# Mutating a nanobody against an Oligoflexus translation initiation factor

The target is a translation initiation factor from Oligoflexus, or possibly one domain of it.

Target sequence: MADKLVYVTGKGSTRKDDKTKSWQAAAGPTKMRLEMKGRGGKTVTVLWNFPFSEEEVKALVKAIQQRSACGATLKDGRAEFQGDVKDKALAYFQEQGWKLQQAGG

Starting nanobody, numbered sequentially along the chain: QVQLVESGGGLVQAGDSLRLSCAASGRLLVILEEGWFRQAPGKERERVASIDFVVAKTDYADSVKGRFTISRDNAKRTLYLQMNTLKPEDTAVYYCAALYGSGRTYWGQGTQVTVSS

Folding the sequences together gives this model.
Amino acid sequence: MADKLVYVTGKGSTRKDDKTKSWQAAAGPTKMRLEMKGRGGKTVTVLWNFPFSEEEVKALVKAIQQRSACGATLKDGRAEFQGDVKDKALAYFQEQGWKLQQAGG
Amino acid sequence: QVQLVESGGGLVQAGDSLRLSCAASGRLLVILEEGWFRQAPGKERERVASIDFVVAKTDYADSVKGRFTISRDNAKRTLYLQMNTLKPEDTAVYYCAALYGSGRTYWGQGTQVTVSS
């Protein structure tokens, strides 16, 4: 409910964020690859090279995580999702109208 | 910067259908939710229909369920509202709105829909 599209009396609010630095948007397009982690060979799906602000990337990571019912982390411009969520990530990017480039591996 | 522009409004008879369009232009931002709102004279603006991009669900006001359908052409960045079986009480200015990952909401200028009995 907190991040819902609603009309409030008067002007809709815009949150002024107070972070300012280490994040730099990449040139894009966003890239995706499957990786194997740990001795058990667990599959993870990795996205990077985001042409978005940090706030926007946090939002997209949350959306894909919720649709996939998986754990996810965002660190140093890379989002890592537990499991193979490639199809859900592709569908999400397509719904948003963005390009998602699948990298080798 | 994003601009939203509605079109497709007009004067119709009760029982008619009408399709509204909302074209987005400008930067490609992370969409959290898009939707249609309306405001009749003397009333507060109210939500009509919306698409939640986080959970991939649509939602409708009770007064329009079964009659209105929201949809989107993602490649064209265009949101639609198909309005069937229109009633005089659907008369309003219809606005599209989009909530982005930054927390910012953008609004269109509105398009008038008038349904005569």
């Amino acid at each position: 409910m907190a991040d819902k599209l609603v009309y409030v009396t008067g002007k809709g609010s815009t949150r002024k964020d107070d972070k300012t630095k280490s994040w730099q948007a990449a040139a894009g397009p966003t890239k995706m690859r499957l990786e194997m982690k740990g001795r058990g060979g667990k599959t993870v799906t990795v996205l990077w090279n985001f042409p978005f602000s940090e706030e926007e990337v946090k939002a997209l990571v949350k959306a894909i995580q919720q649709r996939s019912a998986c754990g996810a982390t965002l660190k140093d411009g890379r989002a890592e999702f537990q499991g193979d969520v490639k199809d859900k990530a592709l569908a999400y990017f397509q719904e948003q109208g963005w390009k998602l480039q699948q990298a080798g591996g | 910067q994003v601009q939203l522009v509605e079109s497709g409004g007009g004067l119709v008879q009760a029982g008619d259908s009408l399709r509204l369009s909302c074209a987005a232009s400008g930067r490609l931002l992370v969409i959290l939710e898009e939707g249609w709102f309306r405001q009749a004279p003397g009333k507060e603006r109210e939500r009509v229909a919306s698409i939640d991009f986080v959970v991939a669900k649509t939602d409708y006001a009770d007064s329009v369920k079964g009659r209105f359908t929201i949809s989107r052409d993602n490649a064209k960045r265009t949101l639609y509202l198909q309005m069937n079986t229109l009633k005089p009480e659907d008369t309003a200015v219809y606005y599209c709105a989009a909530l982005y990952g930054s927390g910012r909401t953008y609004w269109g200028q509105g398009t008038q829909v008038t349904v005569s009995s």

All structures and binding effects here are computed predictions, with no experimental measurements behind them.

## Glycine 103 to arginine

The binder's Gly103, in the CDR3 loop, has no stable target contact. Upon its mutation to arginine, the complex is predicted to form more readily. Arg103 makes a salt bridge with the target's Asp3, a likely source of the gain, and this mutant becomes the working design.

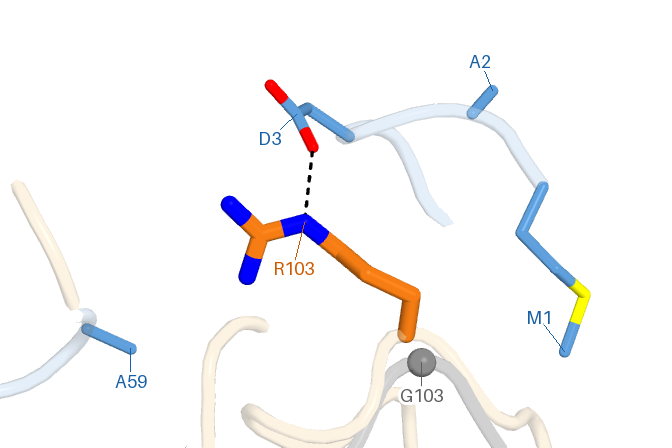
Glycine 103 to arginine, with the old residue gray, the new one orange, and target residues including Asp3 blue. The close-ups each come from a single predicted structure, whose polar contacts are dashed; the text follows the consensus of the predictions, so the two can differ.

## Leucine 29 to glutamate

Leu29, in the binder's CDR1, rests against the target's Glu56. For the glutamate mutant, predicted binding is lower, so leucine stays. No reliable pose emerges, though repulsion between two acidic side chains is a plausible cause.

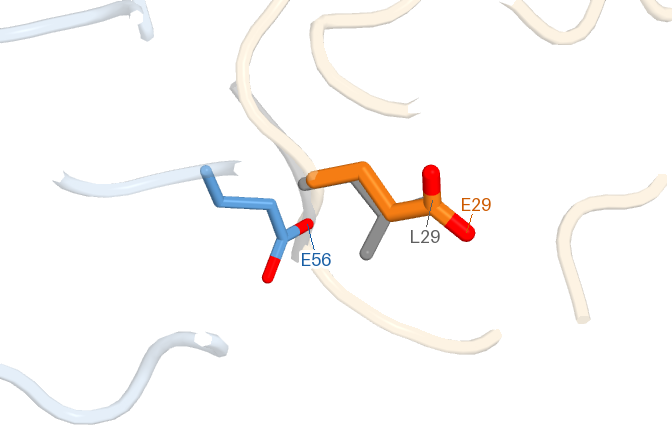
Leucine 29 to glutamate, with target Glu56.

## Alanine 56 to serine and glycine 101 to alanine

The binder's Ala56, in CDR2, grazes target Arg67 and Glu95, while Gly101, in CDR3, grazes target Glu55, Glu56 and Ala59. Mutating both seems to help modelled binding, and both are kept.

Ser56 remains peripheral, whereas Ala101 packs against target Glu56. That contact may outweigh a few lost in CDR1, but neither mutation can be credited alone.

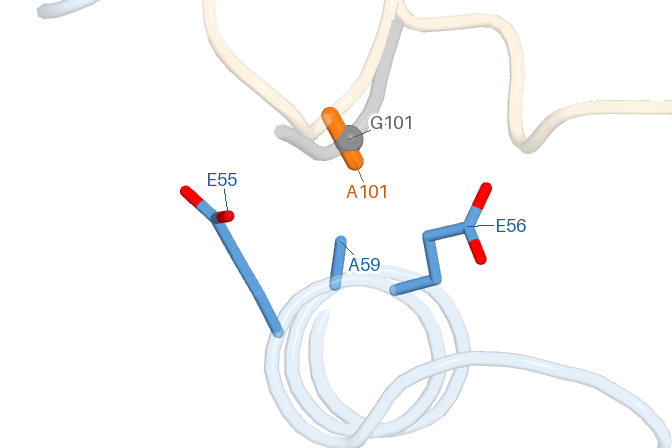
Glycine 101 to alanine, with target Glu55, Glu56 and Ala59.

## Leucine 29 to arginine

The binder's Leu29 now only brushes target Glu56, Gln96 and Trp98. The arginine mutant gains predicted affinity and is carried forward.

Arg29 touches the same residues just as lightly, while its neighbour Val30 gains contact with target Leu60. Given the earlier loss with glutamate, positive charge probably suits this spot near Glu56.

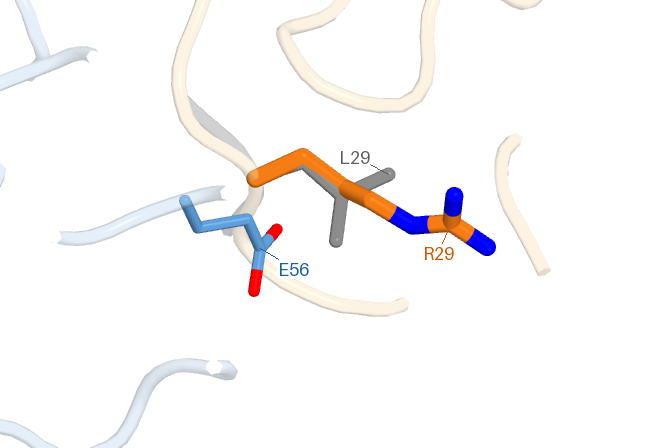
Leucine 29 to arginine, with target Glu56.

## Leucine 32 to lysine

Leu32 in CDR1 lies against the target's Asp3. Swap in lysine and the nanobody is predicted to be a much weaker binder, so leucine stays.

Lys32 does form a salt bridge with Asp3, but binder Leu28 and Val30 lose their packing against target Trp98 and Leu60, respectively. The charge pair apparently cannot repay that hydrophobic loss.

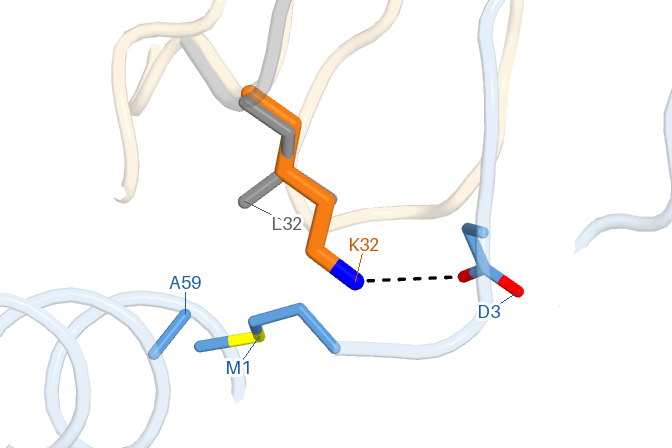
Leucine 32 to lysine, with target Met1, Asp3 and Ala59.

## Valine 30 to lysine

Val30 in CDR1 nestles among target Phe52, Glu56, Leu60 and Trp98. The computed effect of lysine, judged against the working design, is a large reduction in binding, and it is rejected. The mutant's pose is uncertain, but burying a charge in this mostly hydrophobic patch is probably costly.

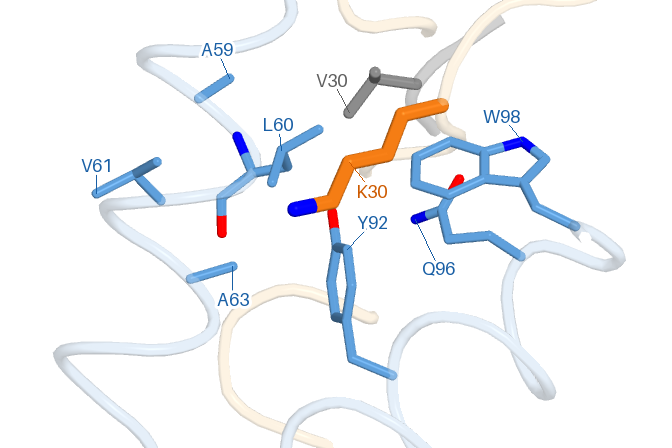
Valine 30 to lysine, laid onto the earlier pose, with target residues including Leu60 and Trp98.

## Serine 102 to aspartate

Ser102 in CDR3 lightly touches the target's Glu55. With aspartate there, the modelled complex forms more readily, and the mutation is kept.

Asp102 has no lasting target contact, but binder Arg104 now packs against target Ser13, and binder Thr105 makes a backbone hydrogen bond to it. The benefit may be indirect, through the loop's shape.

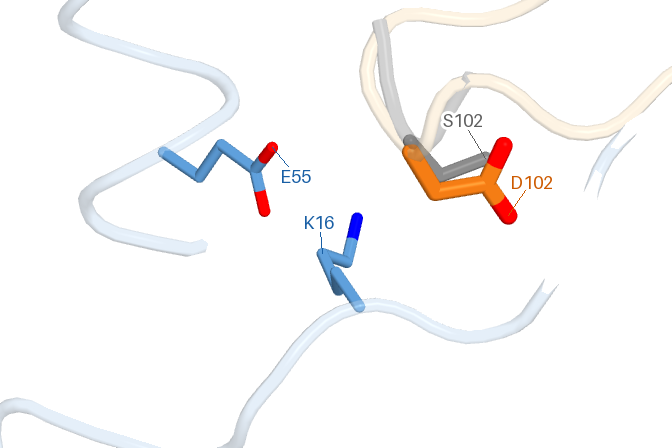
Serine 102 to aspartate, with target Lys16 and Glu55.

## Aspartate 102 to serine and arginine 103 to glycine

The binder's Asp102 has no steady partner, while Arg103 pairs with target Asp3. For this double reversion, predicted binding is far lower, and the working design stands.

The salt bridge disappears, along with some packing by binder Val30 and Ala101. This agrees with the earlier gains at both positions, without showing which matters more.

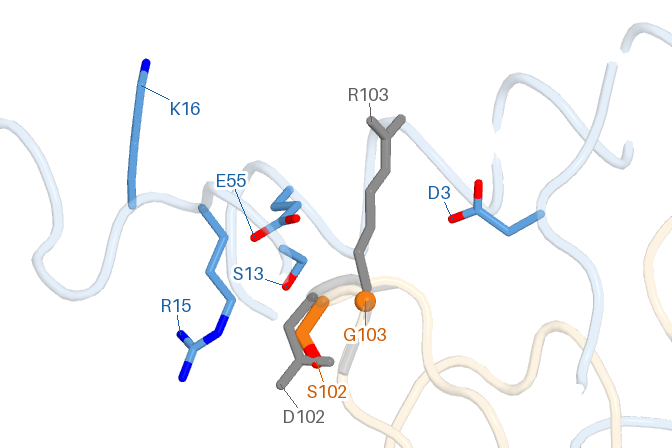
Aspartate 102 to serine and arginine 103 to glycine, with target residues including Asp3, Ser13 and Glu55.

## Arginine 27 to alanine

Arg27 in CDR1 forms a salt bridge with the target's Glu56. Trimming it to alanine seems to hurt computed binding, so arginine stays.

The bridge is gone, and binder Val30 loses packing against target Phe52 and Leu60 while gaining a backbone hydrogen bond to Glu56. Either loss could contribute.

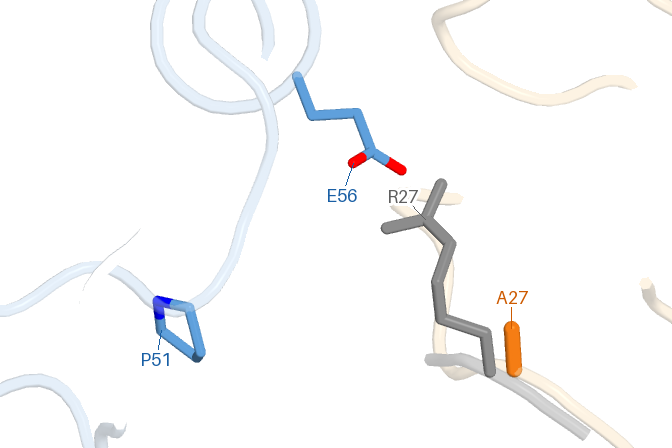
Arginine 27 to alanine, with target Pro51 and Glu56.

## Glycine 35 to tryptophan

Gly35 in CDR1 just reaches the target's Leu5. The tryptophan mutant suffers a large loss of predicted affinity and is dropped.

Trp35 finds no stable contact, the pose shifts, and binder Glu33 and Val30 let go of target Leu5 and Phe52, respectively. There is probably no room for so large a ring.

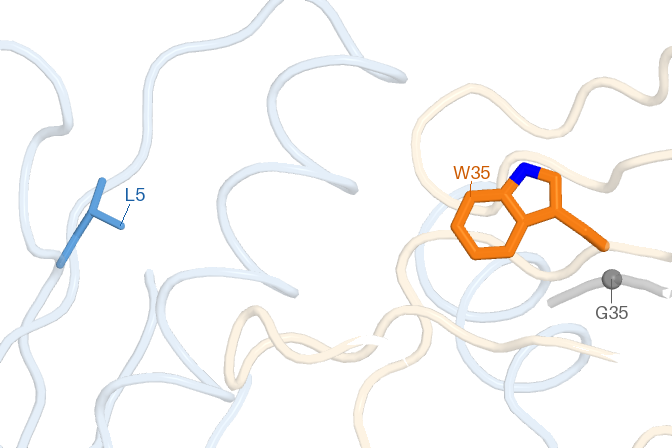
Glycine 35 to tryptophan, with target Leu5.

## Arginine 27 to lysine and arginine 103 to proline

These binder arginines pair with target Glu56 and Asp3, respectively. Swap in lysine and proline and the nanobody is expected to bind about like the working design, which is retained.

Both salt bridges vanish, as do contacts with target Ser13, while binder Val30 keeps its packing and gains a backbone hydrogen bond to Glu56. The contacts do not readily explain the tie, but neither bridge appears indispensable.

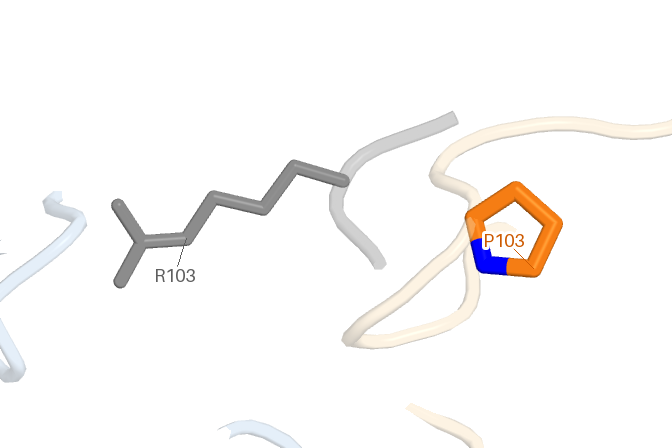
Arginine 103 to proline, with the old binder laid onto the new pose and no target residue close enough to draw.

## Glutamate 33 to tyrosine

Glu33 in CDR1 packs against the target's Leu5 and hydrogen bonds to its backbone. The predicted effect of tyrosine is a reduction in binding, so glutamate stays.

Tyr33 makes no steady contact, and the binder's framework Phe37 loses target Leu5 and Tyr7. A bulky ring probably fits poorly where the carboxylate accepts a hydrogen bond.

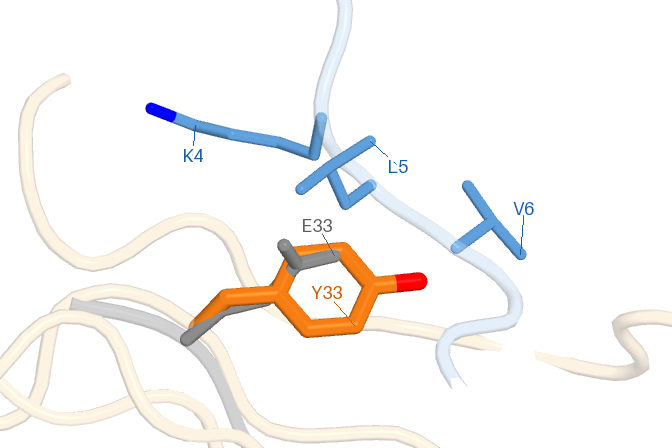
Glutamate 33 to tyrosine, with target Lys4, Leu5 and Val6.

## Arginine 104 to glutamate

Arg104 in CDR3 leans on the target's Ser13. Upon mutation to glutamate, the complex is predicted to form about as readily, and arginine is retained.

Glu104 skims target Arg15, and binder Thr105 loses its hydrogen bond to Ser13. Tolerance of a charge reversal suggests that this side chain contributes little.

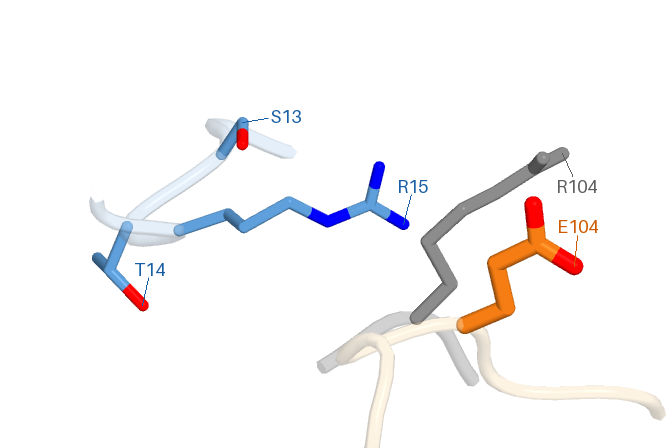
Arginine 104 to glutamate, with target Ser13, Thr14 and Arg15.

## Glutamate 34 to tryptophan

Glu34 in CDR1 has only glancing contact with target Leu5. For the tryptophan mutant, modelled binding is much lower, and it is discarded.

Trp34 still only grazes Leu5, but CDR1 trades contacts with target Trp98 and Leu60, and its Glu56 salt bridge, for new ones with Phe52 and Glu56. The added bulk may distort the loop.

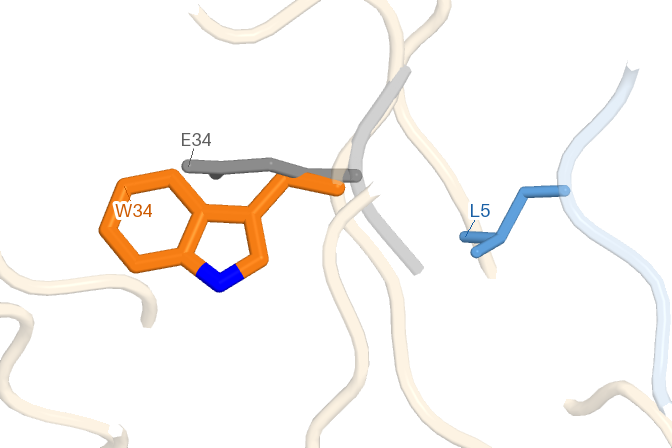
Glutamate 34 to tryptophan, with target Leu5.

## Arginine 104 to glycine

This mutation removes the binder side chain resting on target Ser13. In the prediction it seems binding-neutral, and it is not adopted.

Gly104 brushes target Thr14, binder Asp102 approaches the like-charged target Glu56, and binder Arg103 loses its salt bridge. This stretch of CDR3 apparently tolerates several arrangements.

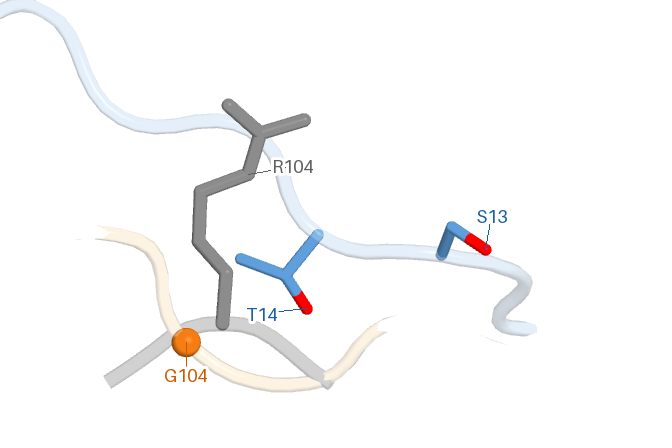
Arginine 104 to glycine, with target Ser13 and Thr14.

## Valine 54 to proline

Val54 in CDR2 makes a backbone hydrogen bond to the target's Arg67. The proline mutant loses a great deal of predicted affinity, so valine stays.

That bond survives, but binder Phe53 leaves target Glu95, and CDR3 loses target Ser13. Proline's restricted backbone may strain CDR2.

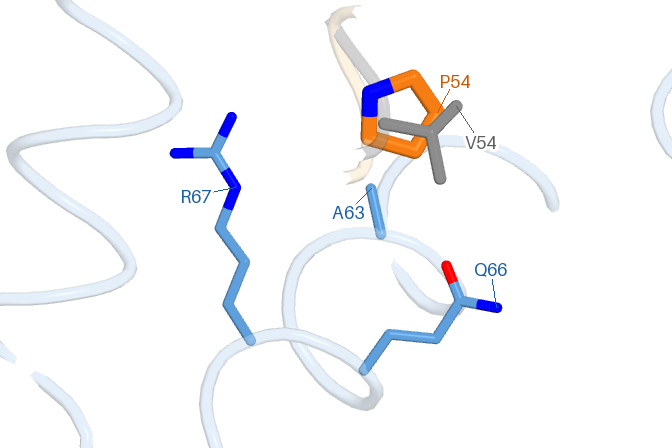
Valine 54 to proline, with target Ala63, Gln66 and Arg67.

## Leucine 99 to arginine

Leu99 in CDR3 lies along target Asp3, Lys4 and Leu5. Put in arginine and predicted binding ends up about level with the working design, which keeps leucine.

Arg99 has no stable contact, the pose shifts, and binder Glu33 and Phe37 lose Leu5. The contacts do not explain why this costs so little.

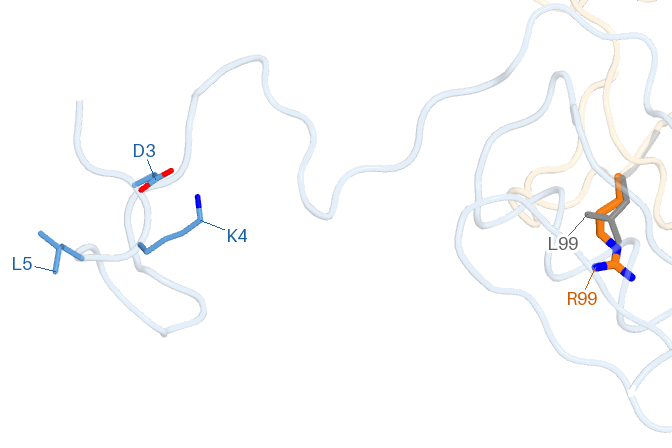
Leucine 99 to arginine, with target Asp3, Lys4 and Leu5.

## Arginine 29 to glycine and phenylalanine 53 to glutamine

The binder's Arg29 now makes a backbone hydrogen bond to target Trp98. Phe53, in CDR2, makes one to target Arg67 and packs against target Glu95. The pair's computed effect is a large reduction in binding, and neither mutation is kept.

Gly29 loses its bond, while Gln53 keeps its own but loses the packing. Binder Ile31 also releases target Gln96. New CDR2 contacts with target Lys62 and Gln66 apparently cannot compensate, though neither mutation can be blamed alone.

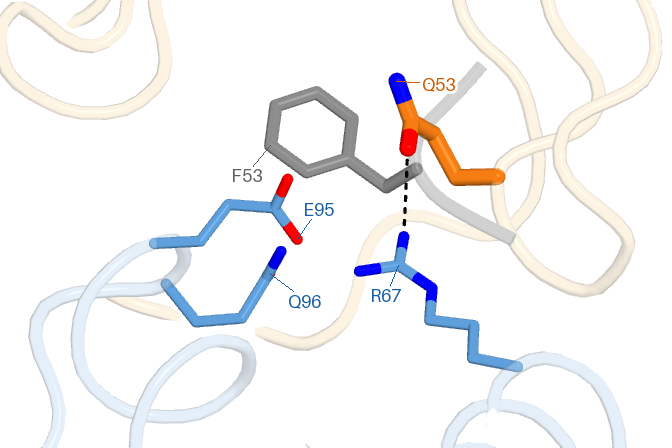
Phenylalanine 53 to glutamine, with target Arg67, Glu95 and Gln96.

## Alanine 101 to threonine

Ala101 in CDR3 sits against the target's Glu56. With threonine there, the modelled complex forms far less readily, so alanine stays.

Thr101 still touches Glu56, but binder Val30 loses target Phe52 and Leu60, and binder Arg104 loses target Ser13. The larger, branched side chain may push nearby surfaces apart.

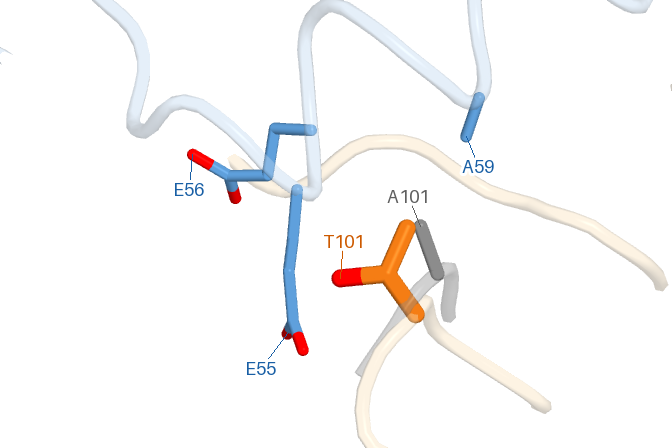
Alanine 101 to threonine, with target Glu55, Glu56 and Ala59.

## The final design and what the target favors

The best design carries leucine 29 to arginine, alanine 56 to serine, glycine 101 to alanine, serine 102 to aspartate and glycine 103 to arginine. It is predicted to bind far better than the start, with a confidently modelled interface.

Final sequence: QVQLVESGGGLVQAGDSLRLSCAASGRLRVILEEGWFRQAPGKERERVASIDFVVSKTDYADSVKGRFTISRDNAKRTLYLQMNTLKPEDTAVYYCAALYADRRTYWGQGTQVTVSS

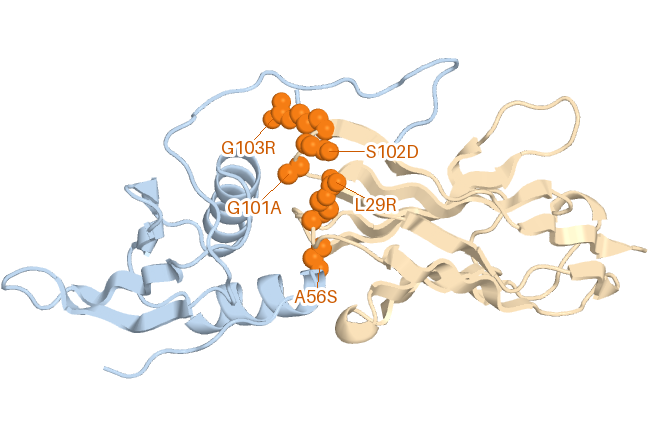
The final complex, with the target pale blue, the binder pale orange and the mutated side chains as orange spheres.

The predictions favor a hydrophobic anchor in CDR1, with Val30 against target Phe52, Leu60 and Trp98, supported by binder Leu28 and Ile31. Many mutants with weaker predicted binding disturb this packing. The binder's Glu33, Phe37 and Trp107 cover the target's Leu5 to Tyr7 stretch, although Leu5 contacts can be lost without penalty in a shifted pose. In CDR2, Phe53 and Val54 hold target Arg67 through backbone hydrogen bonds.

Around that core, the predictions favor arginine at binder positions 27, 29 and 103, near target Glu56 and Asp3, though the salt bridges are not always needed. They also favor leucine at 32, a small alanine at 101 and aspartate at 102, while 99 and 104 tolerate the changes tried. They disfavor an acid at 29, lysine at 30 or 32, large aromatics at 33 to 35, proline at 54 and threonine at 101.